The target was an ester cyclase from Flavobacteriaceae, and the binder was a minibinder of 63 residues. Both sequences follow, numbered from the first residue shown.

Target sequence: MKQLTLKKSFLFIVLITLLSLGCKDVPKEEVIEEKVDVTAISDADFNTLWKKIDALWEQRDPALIHTVYADTFTRAATGGTSTSSEELTNELNAVGKAFPGMKLNLVSYKIAGNMVSVIWTVDGNFTGEIAGLKGNGKPYSVKGITVLTIENGKVVNDDSFWDTFAVFGQTGGYGIVEVAPTEIK

Starting binder sequence: MTVDQIRRIFREPEAIFRRVYRLLTEPADDPEVREALLELFRDNRREYRRMLREQERRERRAR

Computed backbone of the complex, before any changes:
């Protein structure tokens, strides 16, 4: 932790770190995040939330968005960033077009305060269409990792990474698209 | 997909990988999941390279 000190030598110096002191810079003095009303998430609370996450992503019903996400939220994911139910609805629809029938599975999770690290998979058969490539029906299993930040039982931040090429590599779908007929003979 | 499309698809996830890696280091320090993330990113990069090479060969033959 650290930071800038521009000014004098006096211990001013000493402190900016504190500014960061324990993390932190923009000079915000002791503004503690005093709304730490949210303590560690219990396993039971997370499992309840996970059932809603599973329902949202498998049913892809926009009416379920705010059973999972807070009214104000950010999802930063491999496919892009969403900060509104409209943007998330676009993602849900794109997922449904590409991966109808997809099943989301919880592999493991670990709670750290109000944050949860999650390893998940999605499994199915590539029967949809994505990026102009039509599916060939072959099975896929894609692993991803998500860090959720939870306040008042709802997700306020969702940071998700998965292998963007896994479906294509597993199904071989790239060679079936006749977009460039000369490439497959 | 074209070579350019494959390259664009690969660049988009890198920013997210870095963000998730940082979160798994602080404040949600989780070395086991962090290592799983590294392995997943290495797999993603390996598949990218394979697909890119294959598509580059196709585009050369089609010229």
């Amino acid at each position: 932790m650290k930071q800038l000190t521009l000014k004098k030598s006096f211990l001013f110096i000493v402190l900016i770190t504190l500014l960061s002191l324990g993390c932190k810079d923009v000079p915000k003095e002791e503004v503690i995040e005093e709304k730490v009303d949210v303590t560690a998430i219990s396993d039971a609370d997370f499992n309840t939330l996970w059932k809603k996450i599973d329902a949202l992503w498998e049913q892809r019903d926009p009416a379920l968005i705010h059973t999972v996400y807070a009214d104000t939220f950010t999802r930063a994911a491999t496919g892009g960033t969403s900060t509104s139910s409209e943007e998330l609805t676009n993602e849900l629809n794109a997922v449904g077009k590409a991966f109808p029938g997809m099943k989301l599975n919880l592999v493991s999770y670990k709670i750290a305060g109000n944050m949860v690290s999650v390893i998940w998979t999605v499994d199915g058969n590539f029967t949809g269409e994505i990026a102009g490539l039509k599916g060939n029906g072959k099975p896929y299993s894609v692993k991803g990792i998500t860090v959720l930040t939870i306040e008042n039982g709802k997700v306020v931040n969702d940071d998700s990474f998965w292998d963007t090429f896994a479906v294509f590599g597993q199904t071989g779908g790239y060679g079936i698209v006749e977009v460039a007929p000369t490439e497959i003979k | 997909m074209t070579v350019d499309q494959i390259r664009r698809i690969f660049r988009e996830p890198e920013a997210i990988f870095r963000r998730v890696y940082r979160l798994l280091t602080e404040p949600a320090d989780d070395p086991e999941v962090r290592e799983a993330l590294l392995e997943l990113f290495r797999d993603n990069r390996r598949e990218y390279r394979r697909m890119l090479r294959e598509q580059e060969r196709r585009e050369r033959r089609a010229r």

The site on the target combined strands, loops and a short helical stretch. Its greasy surface came from Met115, Ile119, Ile145, Val147, Phe161, Phe165 and Phe168, and its charges from Lys110, Lys143, Asp159 and Asp163. The binder met it with two helices and the loop between them. Helix 1 placed Phe10 near target Phe165, Phe17 near Phe161, and Arg19 in a salt bridge with Asp159. Loop residue Pro27 touched Met115. In helix 2, Leu37, Leu40 and Phe41 faced Phe161, while Asn44 hydrogen-bonded to Thr164.

Every structure and every change in binding described here was computed; none was measured. Each design was compared with the parent sequence, meaning the best design up to that point.

The first design carried p.Val33Thr. Binder Val33, in helix 2, touched target Ile119 and Ile145. Variant p.Val33Thr was predicted to behave as an improved binder, and it became the parent sequence. Thr33 kept the same two neighbors, so the contacts did not explain the gain.

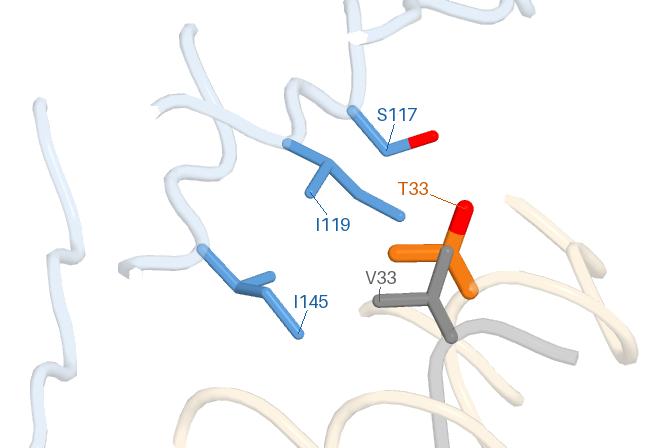
Binder p.Val33Thr near target Ser117, Ile119 and Ile145, with the old side chain in gray, the new one in orange and the target's residues in blue. Each close-up shows one of several predicted models, with close polar atoms joined by dashes; the text goes by what most predictions agree on, which may be fewer bonds.

The next design joined two helix 1 mutations, p.Arg8Gly/p.Leu23Val. Arg8 had no steady contact with the target, whereas Leu23 lay against Val147 and Asp159. Once the p.Arg8Gly/p.Leu23Val variant was considered, binding of the binder to the target was expected to decrease greatly relative to the parent sequence, which was kept. The model gave no reliable placement for the new side chains. Glycine tends to loosen helices and valine is smaller than leucine, so either change may have contributed.

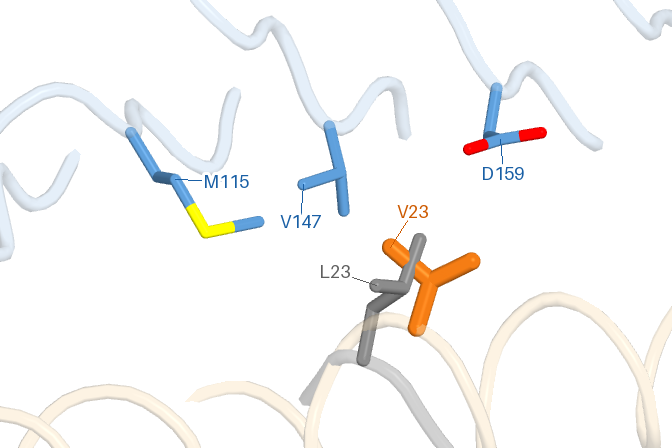
Binder p.Leu23Val beside target Met115, Val147 and Asp159.

In p.Arg19Tyr/p.Arg58Pro, the first mutation replaced the arginine that formed the salt bridge with target Asp159. The second fell in helix 2, where Arg58 only grazed Tyr174. There was reason to expect that this pair made binding to the target much weaker, and the parent sequence stayed. No dependable pose emerged. Tyrosine lacks arginine's positive charge and proline disrupts helices, two plausible causes that the pair could not separate.

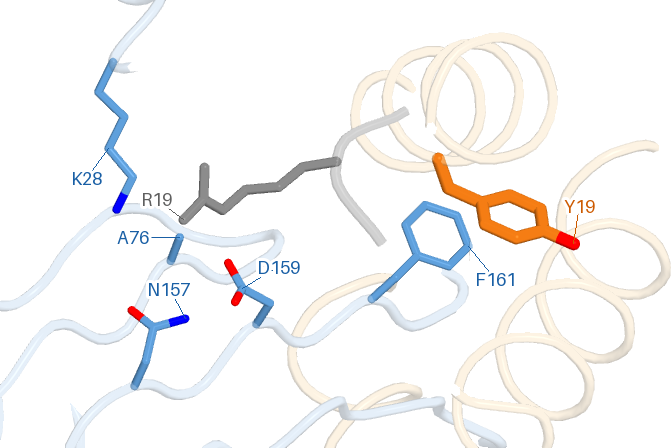
Binder p.Arg19Tyr, laid onto the earlier design's pose, near target Lys28, Ala76, Asn157, Asp159 and Phe161.

The design p.Asn44Asp was a single mutation in helix 2. Asn44 sat against target Asp163 and hydrogen-bonded to Thr164. Against the target, the p.Asn44Asp form was predicted to perform far worse than the parent sequence, which was retained. Its pose could not be trusted. The new negative charge close to Asp163 was a possible reason.

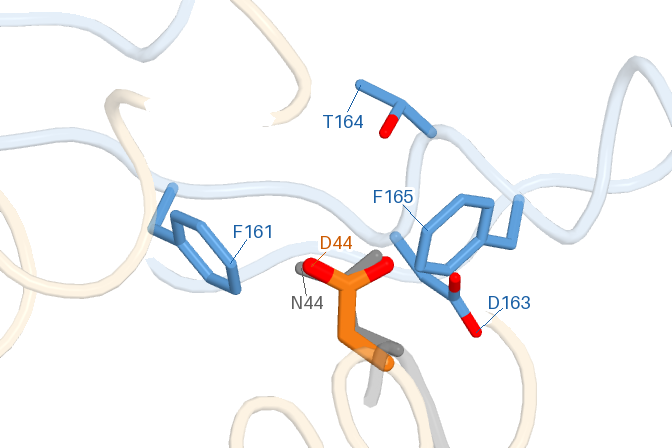
Binder p.Asn44Asp near target Phe161, Asp163, Thr164 and Phe165.

In p.Phe17Lys/p.Asp43Glu, Phe17 of helix 1 had rested on target Phe161, and Asp43 of helix 2 had made only marginal contact with Asp163. Now, when it came to p.Phe17Lys/p.Asp43Glu, binding to the target was predicted to get much worse, and the parent sequence was unchanged. The model found no convincing arrangement. Exchanging an aromatic ring for a charged chain beside Phe161 probably cost hydrophobic contact, although Asp43Glu was not tested apart.

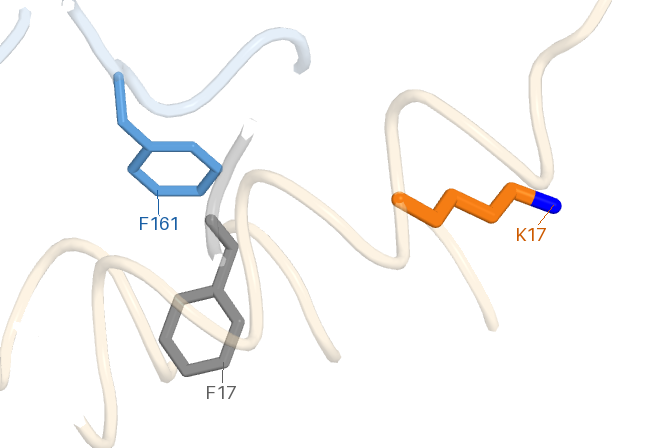
Binder p.Phe17Lys, laid onto the earlier design's pose, facing target Phe161.

The design p.Arg19Glu/p.Met51Ala returned to the arginine paired with target Asp159. It also altered Met51 in helix 2, which touched Phe165, Phe168 and Tyr174. Variant p.Arg19Glu/p.Met51Ala was predicted to behave as a severely compromised binder, and the parent sequence held. Again the pose was unreliable. Glutamate would have set like charges near each other at Asp159, while alanine removed most of methionine's bulk; their shares could not be divided.

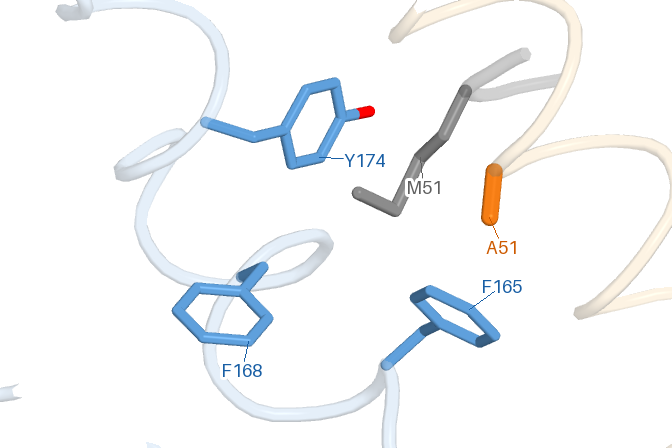
Binder p.Met51Ala, laid onto the earlier design's pose, near target Phe165, Phe168 and Tyr174.

Two helix 1 positions changed in p.Ile9Leu/p.Pro13Gln. Ile9 had touched target Phe165, and Pro13 had touched Thr78 and Thr164. Once the p.Ile9Leu/p.Pro13Gln variant was considered, binding was expected to increase relative to the parent sequence, and both mutations were carried forward. Leu9 reached Thr78, Phe165 and Phe168. Gln13 met Thr78, Phe161 and Phe165, and hydrogen-bonded to Thr164 and the backbone of Trp162. Glutamine's polar side chain could form bonds that proline's could not, which may have helped, but Leu9 was not separated from it.

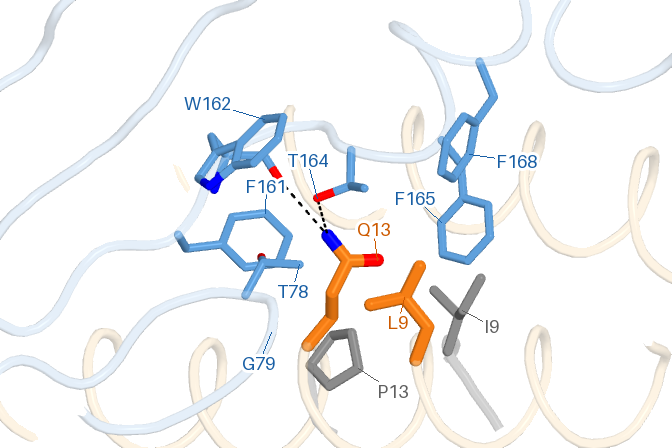
Binder p.Ile9Leu and p.Pro13Gln near target Thr78, Gly79, Phe161, Trp162, Thr164, Phe165 and Phe168.

In p.Asp4His/p.Pro27Phe, Asp4 of helix 1 had no steady target contact, and Pro27 of the loop touched Met115. There was reason to expect that p.Asp4His/p.Pro27Phe made binding to the target neither stronger nor weaker, so the parent sequence stayed. His4 still had no steady partner and Phe27 still lay on Met115, in keeping with the level result.

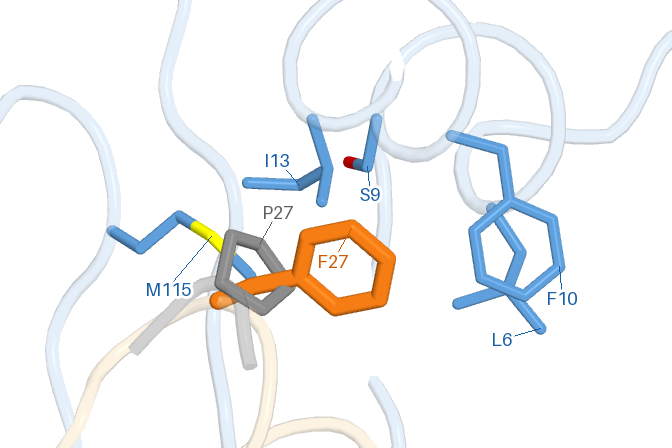
Binder p.Pro27Phe, with the old binder laid onto the new pose, near target Leu6, Ser9, Phe10, Ile13 and Met115.

The helix 2 pair p.Arg50Val/p.Arg53Lys changed one residue lying on target Tyr174, Arg50, and one with no steady contact, Arg53. Against the target, this form was predicted to perform about on a par with the parent sequence, which was kept. Val50 only skimmed Tyr174 and Lys53 remained without a partner, suggesting that this edge contributed little.

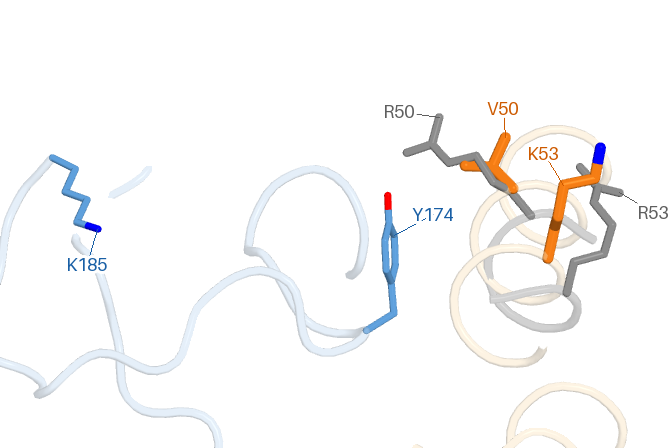
Binder p.Arg50Val and p.Arg53Lys near target Tyr174 and Lys185.

In p.Arg19Ala/p.Leu40Ala, Arg19 was still bridged to target Asp159, and Leu40 of helix 2 touched Lys143, Phe161 and Asp163. Now, when it came to p.Arg19Ala/p.Leu40Ala, binding to the target was predicted to get much worse; the parent sequence remained. No trustworthy pose was obtained. One mutation removed a charge and the other hydrophobic bulk, and the design did not show which mattered more.

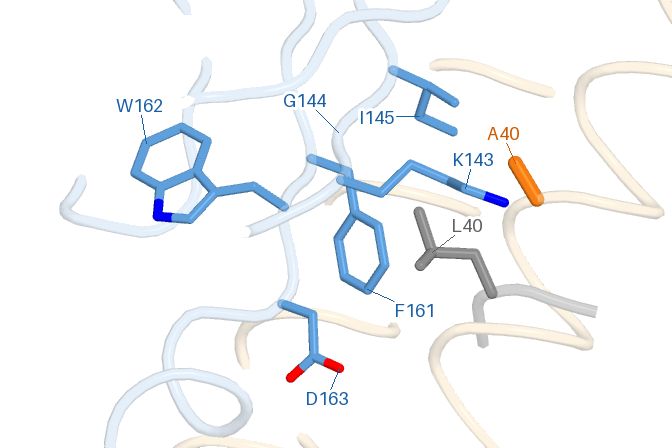
Binder p.Leu40Ala near target Lys143, Gly144, Ile145, Phe161, Trp162 and Asp163.

The design p.Ile16Ala/p.Asn44Asp shortened a helix 1 residue that touched target Ala76, Ala77 and Phe161. It also brought aspartate back to position 44, where Asn44 now met Phe161, Asp163 and Phe165 and hydrogen-bonded to the backbone of Thr164 and Phe165. Variant p.Ile16Ala/p.Asn44Asp was predicted to behave as an improved binder, and both mutations were carried forward. Ala16 kept only Ala77. Asp44 hydrogen-bonded to the backbone of Thr164, Phe165 and Ala166, while Arg19 exchanged its salt bridge for a hydrogen bond to the backbone of Ala77. The added backbone bond may have helped, but the gain belonged to the pair.

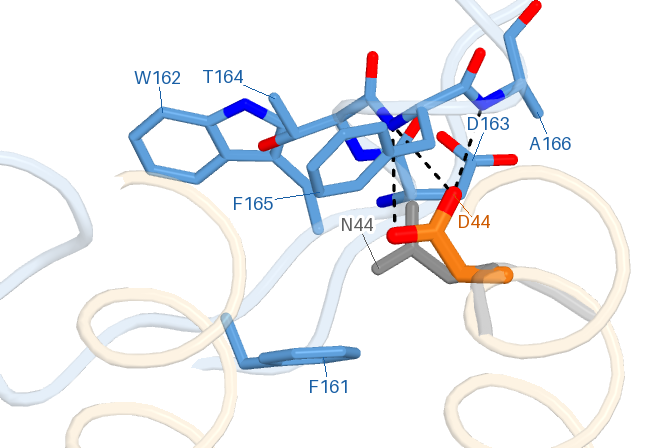
Binder p.Asn44Asp near target Phe161, Trp162, Asp163, Thr164, Phe165 and Ala166.

The single mutation p.Met51Ile altered a helix 2 residue that touched target Phe165 and Phe168. Once the p.Met51Ile variant was considered, binding was expected to stay about level with the parent sequence, which was retained. Ile51 touched Phe165 and Tyr174. One hydrophobic side chain had replaced another, which probably explained the small effect.

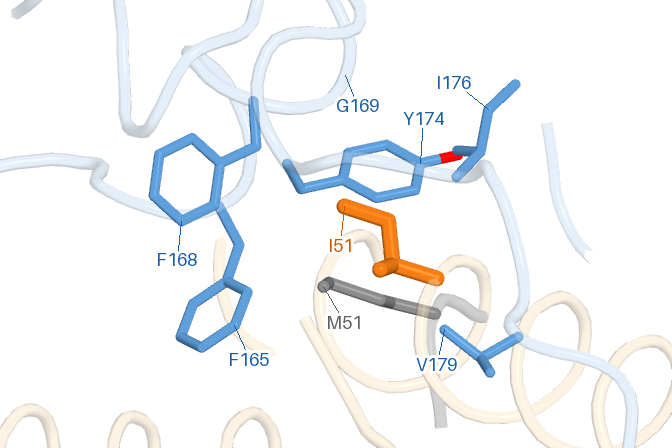
Binder p.Met51Ile near target Phe165, Phe168, Gly169, Tyr174, Ile176 and Val179.

In p.Asp44Gln/p.Arg58Tyr, Asp44 held its three backbone hydrogen bonds, and Arg58 only brushed target Ile176. There was reason to expect that this pair made binding to the target weaker, and the parent sequence stayed. Gln44 touched Phe161, Asp163 and Phe165 without those hydrogen bonds. Tyr58 gained contact with Val177 and a hydrogen bond to its backbone, while binder Asp30 lost its salt bridge with Lys110. The lost polar contacts probably outweighed the new one.

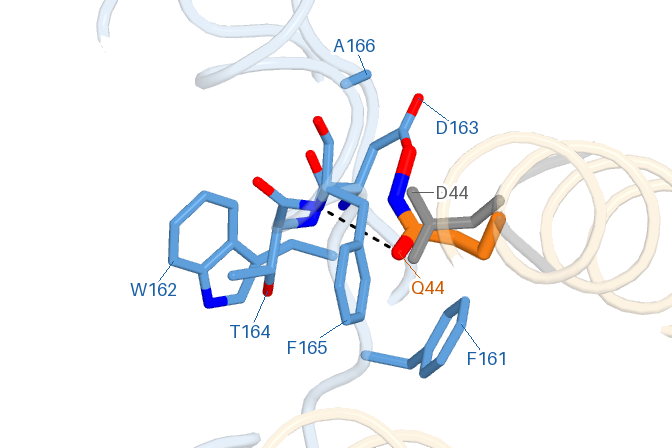
Binder p.Asp44Gln near target Phe161, Trp162, Asp163, Thr164, Phe165 and Ala166.

The helix 1 pair p.Phe10Met/p.Ala16Val changed Phe10, which lay on target Phe165, and Ala16, which lay on Ala77. Against the target, this form was predicted to perform worse than the parent sequence, which was unchanged. Met10 had no steady contact, Val16 touched Ala77 and Phe161, and the binder shifted. Arg19 regained its salt bridge with Asp159, but Leu9 lost Phe165. Losing hydrophobic contact at Phe165 was a likely cost, though the two mutations were not separated.

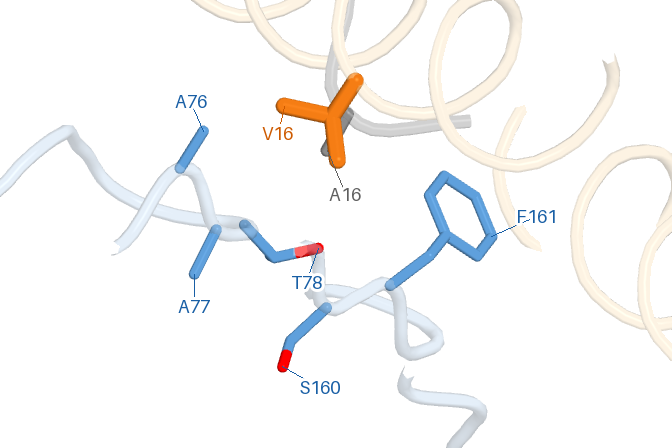
Binder p.Ala16Val near target Ala76, Ala77, Thr78, Ser160 and Phe161.

In p.Leu40Lys/p.Arg58Ile, Leu40 touched target Lys143, Phe161 and Asp163, and Arg58 just grazed Ile176. Now, when it came to p.Leu40Lys/p.Arg58Ile, binding to the target was predicted to get worse, and the parent sequence held. Lys40 kept Lys143 and Phe161 but lost Asp163, and Ile58 had only a glancing contact with Glu178. Gln13 also lost hydrogen bonds to Thr78 and the backbone of Trp162. A positive charge beside Lys143 was probably unfavorable.

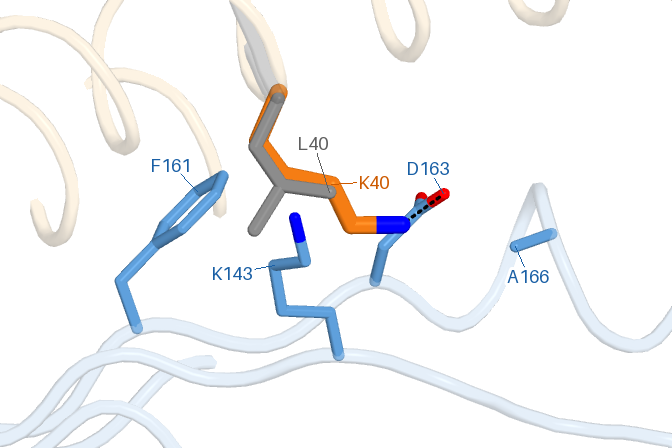
Binder p.Leu40Lys, with the old binder laid onto the new pose, near target Lys143, Phe161, Asp163 and Ala166.

The design p.Asp30Asn/p.Thr33Tyr changed Asp30 of the loop, which formed a salt bridge with target Lys110 and a hydrogen bond to Ser117, and Thr33, which touched Ile119 and Ile145. Variant p.Asp30Asn/p.Thr33Tyr was predicted to behave as a binder roughly equivalent to the parent sequence, which was kept. Asn30 made only slight contact with Lys110 and Ser117. Tyr33 spread over residues from Ser108 to Ile119 and hydrogen-bonded to Ser108 and the backbone of Tyr109. The larger side chain may have offset the lost charge pair.

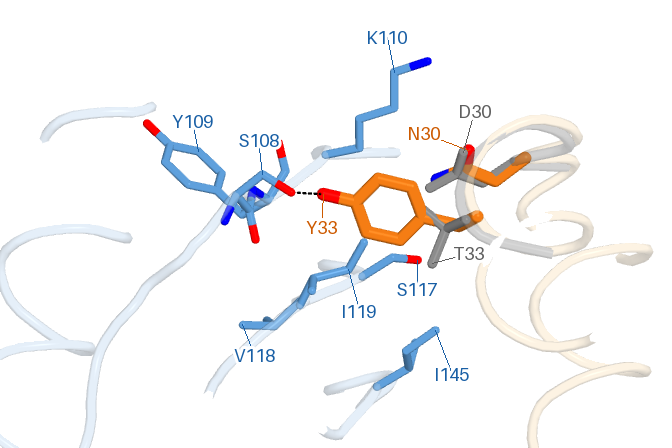
Binder p.Asp30Asn and p.Thr33Tyr near target Ser108, Tyr109, Lys110, Ser117, Val118, Ile119 and Ile145.

In p.Pro27Val/p.Asp44His, Pro27 touched target Met115, and Asp44 held the backbone of Thr164, Phe165 and Ala166. Once the p.Pro27Val/p.Asp44His variant was considered, binding was expected to decrease relative to the parent sequence, which stayed in place. Val27 still touched Met115. His44 hydrogen-bonded to Asp163 but lost the three backbone bonds, a likely though not isolated cause.

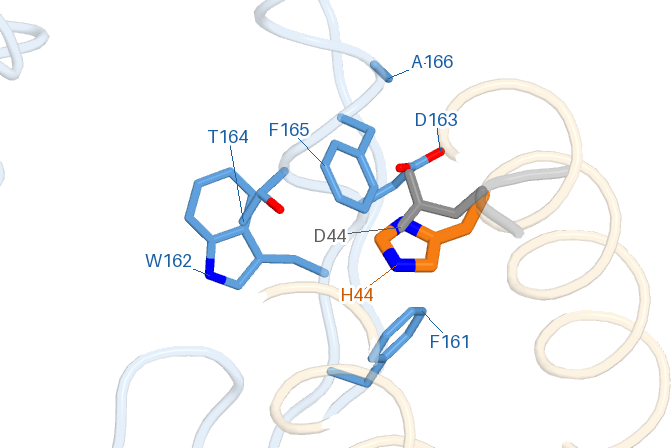
Binder p.Asp44His near target Phe161, Trp162, Asp163, Thr164, Phe165 and Ala166.

The best design overall therefore combined p.Ile9Leu, p.Pro13Gln, p.Ile16Ala, p.Val33Thr and p.Asn44Asp, and was predicted to bind far better than the starting sequence.

Best binder sequence: MTVDQIRRLFREQEAAFRRVYRLLTEPADDPETREALLELFRDDRREYRRMLREQERRERRAR

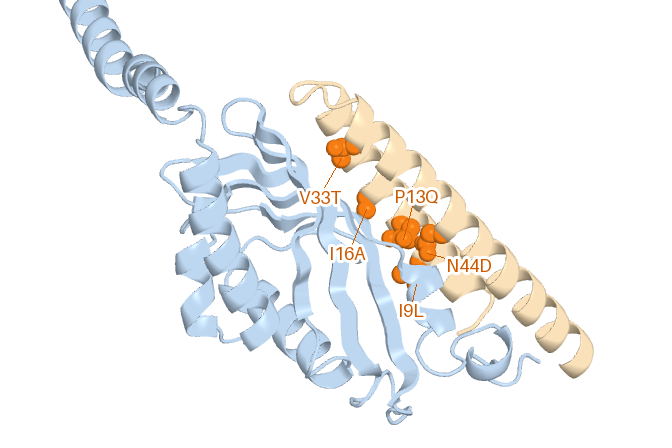
The whole final complex, with the target in pale blue, the binder in pale orange and the side chains that differ from the start as orange spheres.

Taken together, the predictions favored a binder that covered the target's Phe161 and Phe165 with hydrophobic side chains. Positions 9, 10, 17, 40 and 51 served this surface. Lysine at 17 or 40, alanine at 40 and methionine at 10 all appeared in weaker designs, though always beside a second mutation. Position 51 accepted isoleucine for methionine; alanine there was tried only alongside a charge reversal at 19. Leucine at 23 suited Val147, and the pair that shortened it fared badly.

Polar groups were favored where they met the target's backbone or an opposite charge. Gln13 reached Thr164 and the backbone of Trp162. Asp44 reached the backbone from Thr164 to Ala166, but aspartate there was predicted to be harmful in the early parent sequence and appeared in a better design only later, together with Ala16. Its value seemed to depend on its surroundings. Glutamine and histidine at 44 lost those bonds in weaker designs. Arginine was the safest choice at 19, since tyrosine, glutamate and alanine all appeared in much weaker designs, each with a partner mutation. Its salt bridge with Asp159 was not essential, however, because the best design lacked it.

A small residue at 16 was favored, with the same doubt about paired changes. Threonine at 33 had the clearest support, as it was tested alone, although its contacts did not show why. Positions 4, 50 and 53 appeared tolerant, and position 27 accepted phenylalanine. What the predictions advised against was placing charge against the aromatic surface, trimming the side chains that covered it, or giving up the backbone hydrogen bonds around Thr164.